# Substitutions in a minibinder against a plasmid maintenance antidote protein

The target is the plasmid maintenance system antidote protein from Rhodospirillaceae.

Target sequence: MSAPDDKPHHPGETLARRFMEPNRLGINQLARALAVPPNRISAILSGQRSITADTALRLARFFDTTALYWMNLQARYDLALTQQVLGEELRTTLSTLKDHQRTPLDNSPVAETAPPPLSEQAP

Starting minibinder sequence: SAIEALWRAYYKKLEEIQKRWQERKAEMLANGEDVDEEEFDKEMNKEFSEFDDEFNKELEALEAAAAQ

Co-folded model of the target and the binder:
Amino acid sequence: MSAPDDKPHHPGETLARRFMEPNRLGINQLARALAVPPNRISAILSGQRSITADTALRLARFFDTTALYWMNLQARYDLALTQQVLGEELRTTLSTLKDHQRTPLDNSPVAETAPPPLSEQAP
Amino acid sequence: SAIEALWRAYYKKLEEIQKRWQERKAEMLANGEDVDEEEFDKEMNKEFSEFDDEFNKELEALEAAAAQ
Repeated sequence: MSAPDDKPHHPGETLARRFMEPNRLGINQLARALAVPPNRISAILSGQRSITADTALRLARFFDTTALYWMNLQARYDLALTQQVLGEELRTTLSTLKDHQRTPLDNSPVAETAPPPLSEQAP
Repeated sequence: SAIEALWRAYYKKLEEIQKRWQERKAEMLANGEDVDEEEFDKEMNKEFSEFDDEFNKELEALEAAAAQ
């Protein structure tokens, strides 16, 4: 399964464009239907608040979707955003399990059981 | 369309309201106040609700005009 990592779409965009606008729902109507405060809806729409499992279950009931649909949108957004920030660093600083289990040819001596004192660099 | 423009303005205004309340909360915390979350949320949601009521009236009017 390939996933492009070029443009994260916050789930609030889907909520607004695919669910609220076609059904002519403002935040007060939706908040009332979901039994949540209006500012939660507004924060989700602006991309400042994640859809939690609690919110996903409420959306699923009201819009006749699965809760996983909403959680999946959120998870994809979270991963895409975090990949943009940390992806290169993680790839270069962490090894896979298989890499971790492989002994490199450059086998540096094992450090002592305690780290050396901090008498290392002179000013 | 007029309806599309109304929705665009709606989201922009919601974001502006939210930002203003976030800034107010940050100022209260910077001044050393313990924020009463329940009262703060109540006032914030009152403004959201009043704006949304205004929006619903305008949306309804645009929909009625489009149906004629």

All structures and binding outcomes described here are computational predictions, and none comes from an assay.

## Helix 1 and helix 2 around target I27

The first variant makes the substitution L14M in binder helix 1, where leucine rests against target I27. Relative to the starting design, which is the initial parent, it is predicted to reduce binding. Methionine reaches target L45 as well as I27, but the binder shifts, and its Y11 loses contact with target A16 and a hydrogen bond to target E21. The longer side chain may disturb how the helix sits, and L14 stays.

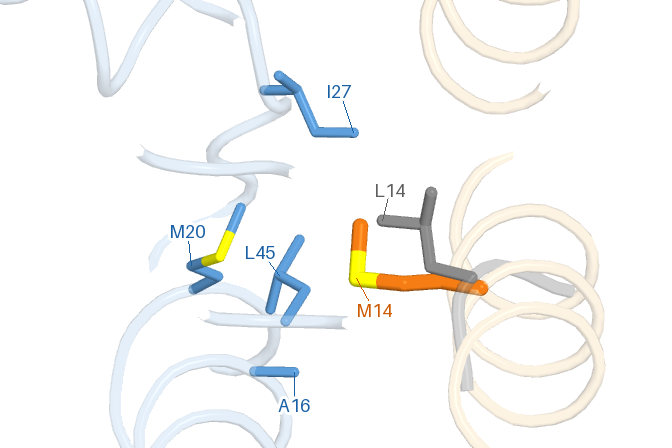
L14M near target A16, M20, I27 and L45, with the old binder overlaid on the new pose, the old side chain gray, the new one orange and target residues blue. Dashes in these pictures mark polar contacts in a single prediction; only those that persist from model to model count as bonds in the text.

The next variant pairs M44E with N56Q in helix 2. Binder M44 lies against target N39, while N56 only grazes target G26 and Q29. The predicted effect on binding is an improvement, and this variant becomes the parent. Binder E44 adds a hydrogen bond to target N39, although binder N45 loses one there, and Q56 remains peripheral. A polar partner plausibly suits the N39 amide, but neither substitution is tested alone.

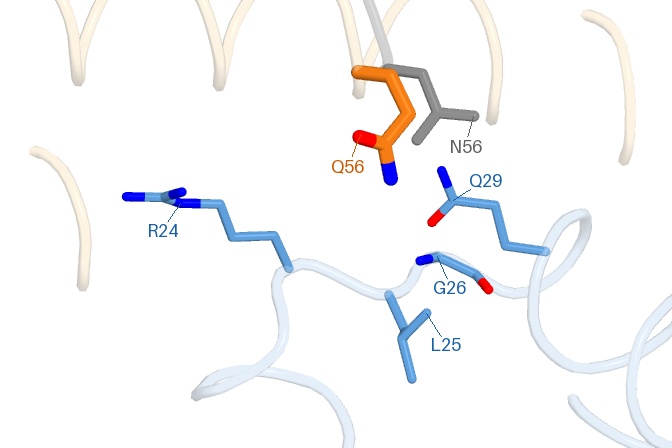
N56Q beside target R24, L25, G26 and Q29.

Y11F removes the hydroxyl from a helix 1 tyrosine that touches target A16, E21 and L45 and hydrogen-bonds to E21. The predicted outcome is a gain of affinity, so F11 is carried forward. The ring gives up target E21 and settles among A16, M20 and L45. These side chains are all nonpolar, and fitting them is probably worth more than the lost hydrogen bond.

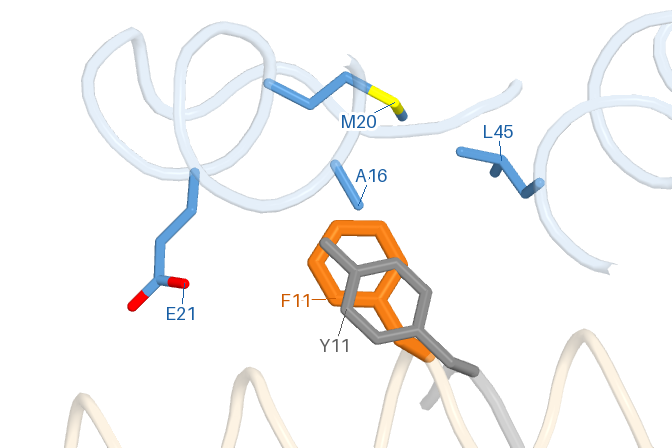
Y11F with target A16, M20, E21 and L45.

D52N alters a helix 2 aspartate that lies against target G26, I27 and N28, hydrogen-bonding to the I27 and N28 backbone and the N28 side chain. For predicted binding, the substitution is detrimental, and D52 is retained. Asparagine keeps the packing and the bond to target I27 but loses the bonds to N28. A carboxylate accepts hydrogen bonds through both oxygens, so replacing one with a donor group likely spoils the match.

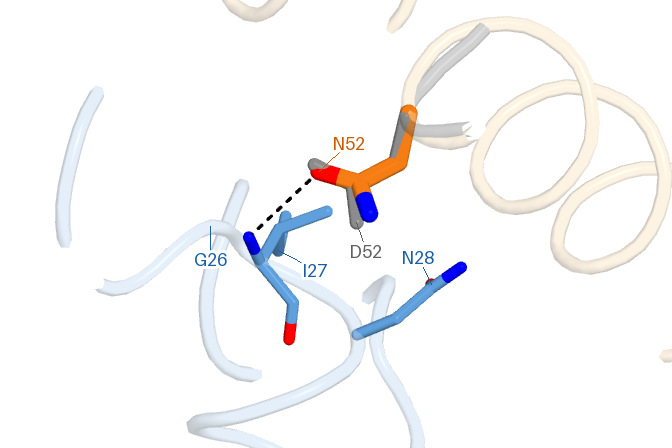
D52N with target G26, I27 and N28.

## The nonpolar patch and the middle of helix 2

F11Y and E44P come together, changing the binder ring that sits on target A16, M20 and L45 and the glutamate bonded to target N39. The computed result is weaker binding, and both are dropped. Tyrosine bonds to the backbone of target A16 but leaves M20 and L45, while proline makes no lasting contact. Proline also tends to disrupt helices, so either substitution could be responsible.

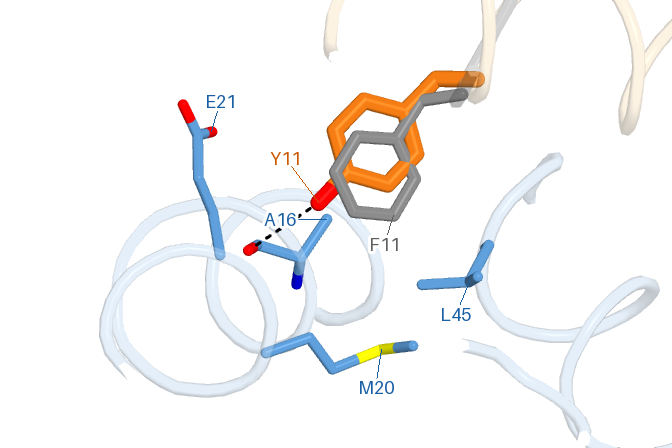
F11Y with target A16, M20, E21 and L45.

E50A shortens a helix 2 glutamate that has no persistent contact with the target. Relative to the parent, it does essentially nothing to predicted binding and is not kept. Alanine makes no contact either, which probably explains the tolerance.

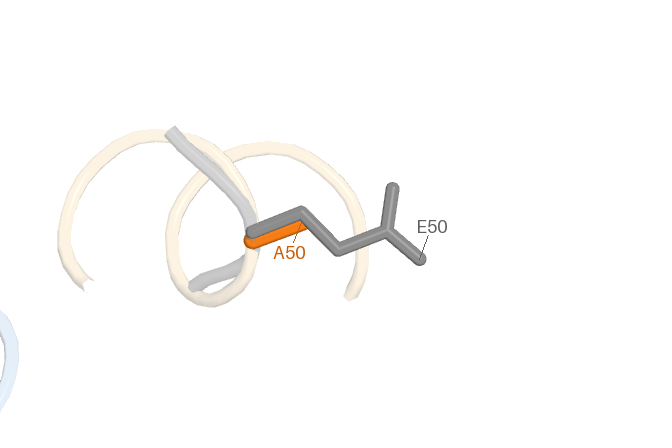
E50A, with no target residue near enough to be drawn.

Another helix 2 variant combines F48L and Q56M. Binder F48 leans on target N39 and S42, and Q56 brushes target G26 and Q29. Judged against the parent, the modelled effect on binding is an improvement, and both substitutions are carried forward. Leucine adds target P38 to the contacts with N39 and S42, while methionine only skims target R24, G26 and Q29. The smaller leucine may fit the target helix more closely, though its contribution cannot be separated from that of methionine.

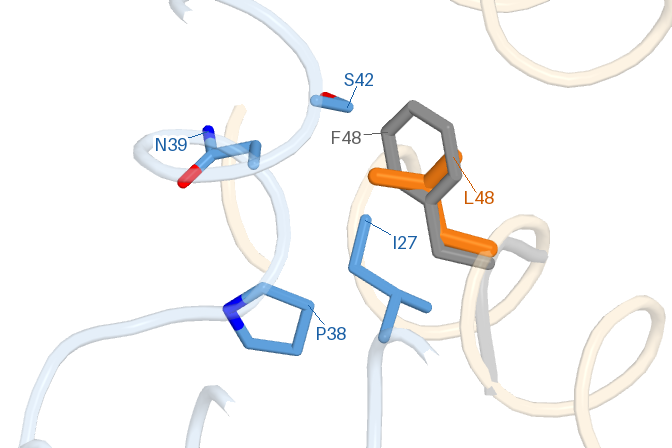
F48L with target I27, P38, N39 and S42.

In helix 1, F11I replaces the ring on target A16, M20 and L45, and E15L replaces a glutamate touching target S46. The pair gives a predicted loss of affinity, so the parent stands. Binder L15 still touches S46, but I11 reaches only target A16. The likely cause is that the short, branched isoleucine cannot span the nonpolar patch, although E15L may contribute.

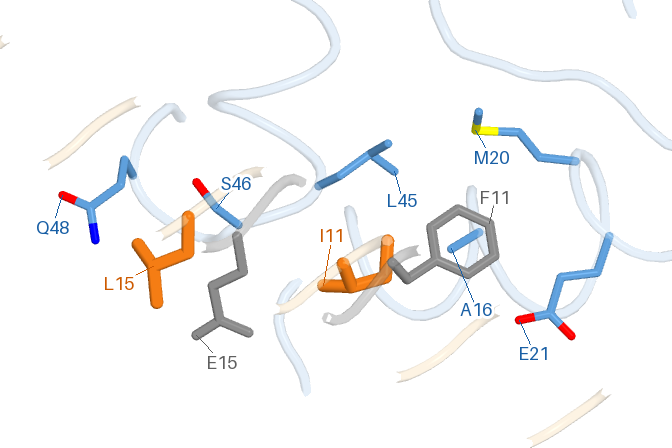
F11I and E15L with target A16, M20, E21, L45, S46 and Q48.

## Along the target helix from P38 to S46

E44L and E60R replace two helix 2 glutamates, the first hydrogen-bonded to target N39 and the second in glancing contact with target R24. For predicted binding, the pair is neutral, and it is not adopted. Leucine rests on N39 without a hydrogen bond, and binder R60 finds no stable partner. Unless the substitutions offset each other, the bond made by binder E44 appears dispensable.

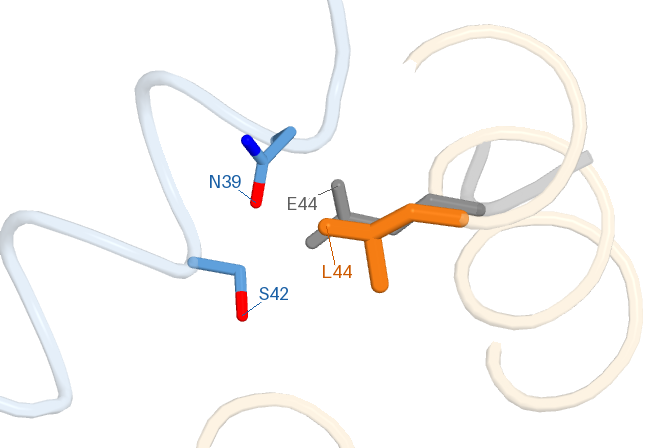
E44L with target N39 and S42.

Q18N shortens a helix 1 glutamine that hydrogen-bonds to target S42 and touches target A43 and S46. Binding is computed to be unaltered, and Q18 stays. Asparagine bonds to target S46 and Q48 instead. With several polar groups close together, this surface seems able to accommodate an amide of either length.

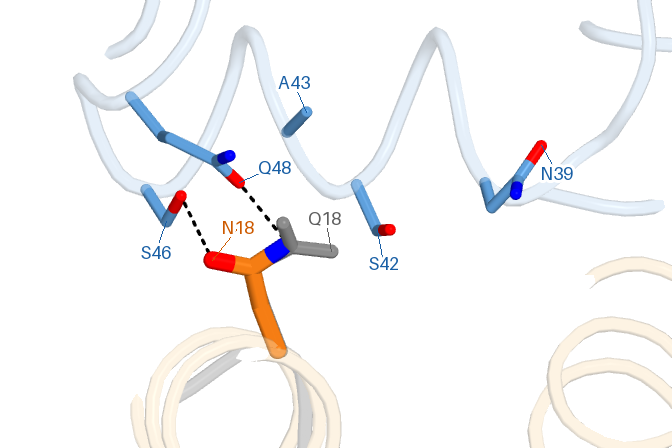
Q18N with target N39, S42, A43, S46 and Q48.

L14W and E15Y place aromatic rings at neighboring helix 1 positions, where the parent touches target I27 and S46 respectively. The variant is predicted to reduce binding sharply and is discarded. Tryptophan contacts target I27, P38 and S42, and tyrosine contacts target L45 and S46. Meanwhile, binder Q18 comes away from target A43 and S46, and binder D41 loses its bond to target N39. The added bulk probably crowds the interface, so that new contacts come at the expense of the existing fit.

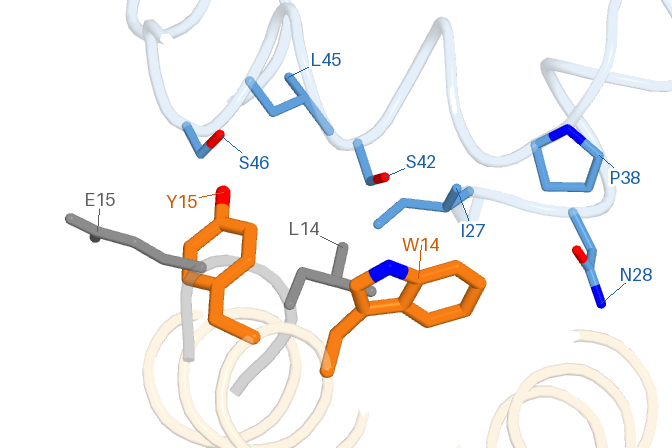
L14W and E15Y with target I27, N28, P38, S42, L45 and S46.

## Around target N28, N39 and S46

E44Q and S49D move a negative charge along helix 2. In the parent, E44 bonds to target N39, and S49 bonds to target N28 through both backbone and side chain. The predicted effect on binding is neutral, leaving the parent in place. Glutamine still bonds to N39 and aspartate to N28, although the backbone bond and a bond from binder D53 to N28 are lost. Keeping a polar partner for each target asparagine may be enough.

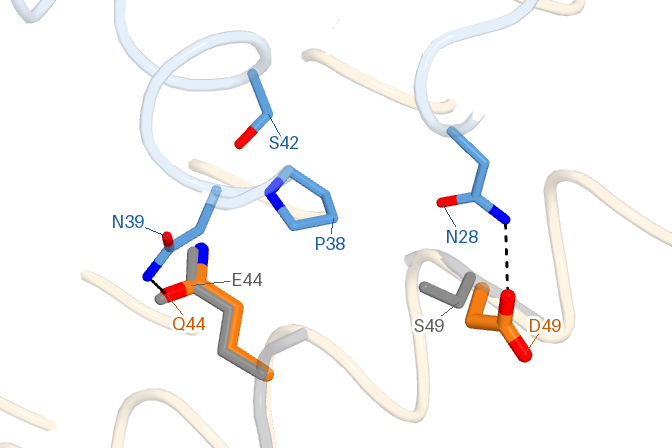
E44Q and S49D with target N28, P38, N39 and S42.

L48I and E63D alter the binder leucine on target P38, N39 and S42 and the glutamate that lies against target R24 in a salt bridge. The prediction is no change in affinity, and neither is kept. Isoleucine trades target S42 for I27, while aspartate keeps the salt bridge without the packing. Both preserve the chemical character of their positions, which likely explains the tolerance.

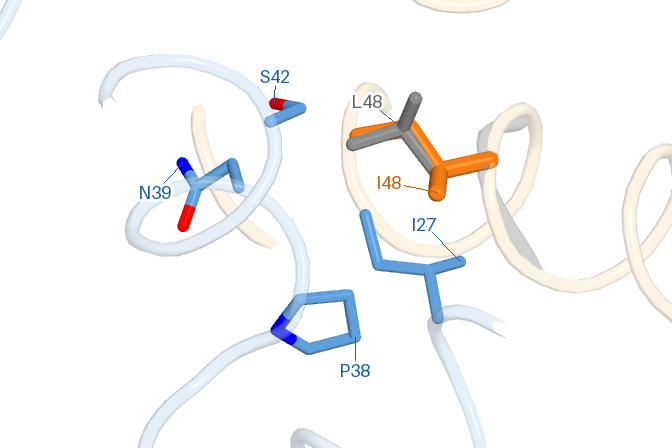
L48I with target I27, P38, N39 and S42.

E44K and S49N change the binder side chains that hydrogen-bond to target N39 and N28 respectively. The combination is detrimental to modelled binding and is set aside. Both new residues touch their partners, and the backbone bond to N28 survives, but neither side chain forms a hydrogen bond. Since the variant with leucine at binder position 44 is tolerated, losing the N39 bond alone is an unlikely explanation. The positive charge or the additional loss at N28 may matter more.

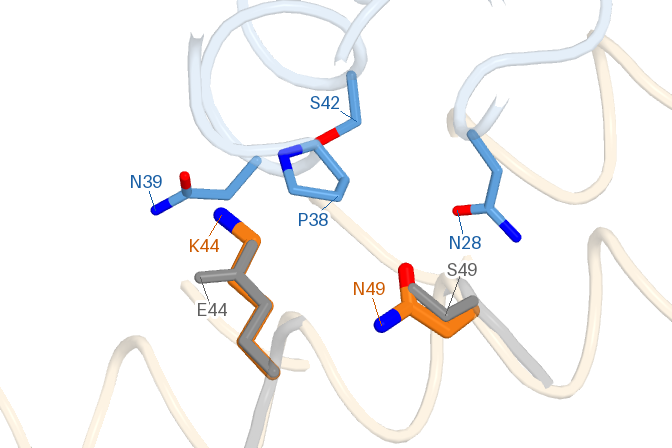
S49N and E44K with target N28, P38, N39 and S42.

F11Y and L48F restore two starting residues. In the parent, F11 covers target A16, M20 and L45, and L48 meets target P38, N39 and S42. Binding is computed to be weaker, so the parent is retained. Tyrosine bonds to target E21 and leaves M20 and L45, while phenylalanine exchanges target P38 for I27. This agrees with the earlier preference for phenylalanine at binder position 11, though L48F may share the cost.

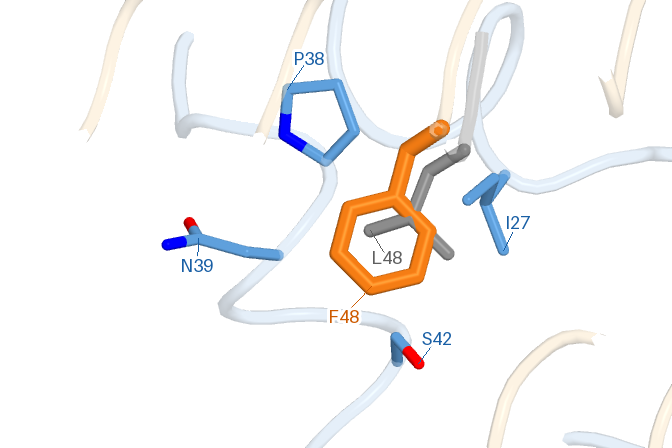
L48F with target I27, P38, N39 and S42.

E15W puts a large ring in place of the helix 1 glutamate touching target S46. It does essentially nothing to predicted binding and is not carried forward. Tryptophan likewise touches only S46. Binder position 15 thus seems permissive, which suggests that F11I and L14W account for more of their variants' losses than E15L and E15Y do.

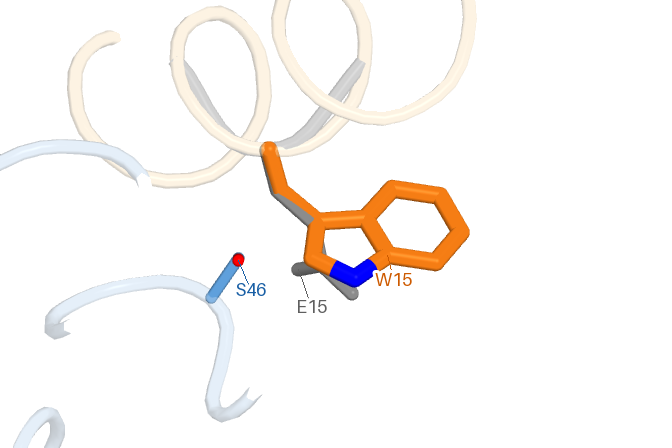
E15W with target S46.

## The whole interface

The best design carries Y11F, M44E, F48L and N56M, the last reached by way of glutamine. It is predicted to bind far better than the starting design, and its interface is modelled with confidence.

Final sequence: SAIEALWRAYFKKLEEIQKRWQERKAEMLANGEDVDEEEFDKEENKELSEFDDEFMKELEALEAAAAQ

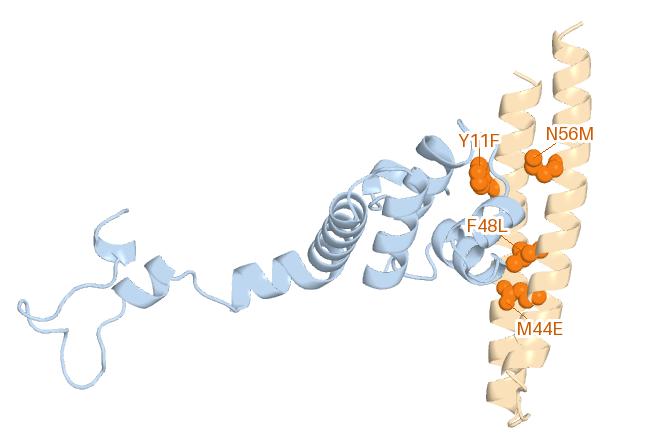
The final complex, with the target pale blue, the binder pale orange and side chains that differ from the start as orange spheres.

On binder helix 1, the predictions favor phenylalanine at position 11 to cover target A16, M20 and L45, and leucine at 14 against target I27. An amide at 18 suits the polar surface around target S42 and S46. Binder W7, Y10 and Q22 also contribute contacts, but are never varied.

On helix 2, they favor aspartate at 52 to bond with the backbone of target I27 and N28. Evidence from paired substitutions also supports leucine or isoleucine at 48 near target P38. It allows glutamate, glutamine or leucine at 44, serine or aspartate at 49, and either acidic residue at 63 opposite target R24.

The predictions argue most directly against tyrosine at binder position 11, methionine at 14 and asparagine at 52. Isoleucine at 11, tryptophan at 14, proline or lysine at 44 and asparagine at 49 are also suspect, though each appears only alongside another substitution. Across this surface, the models favor side chains that match the local shape and polarity over those that simply touch more of the target.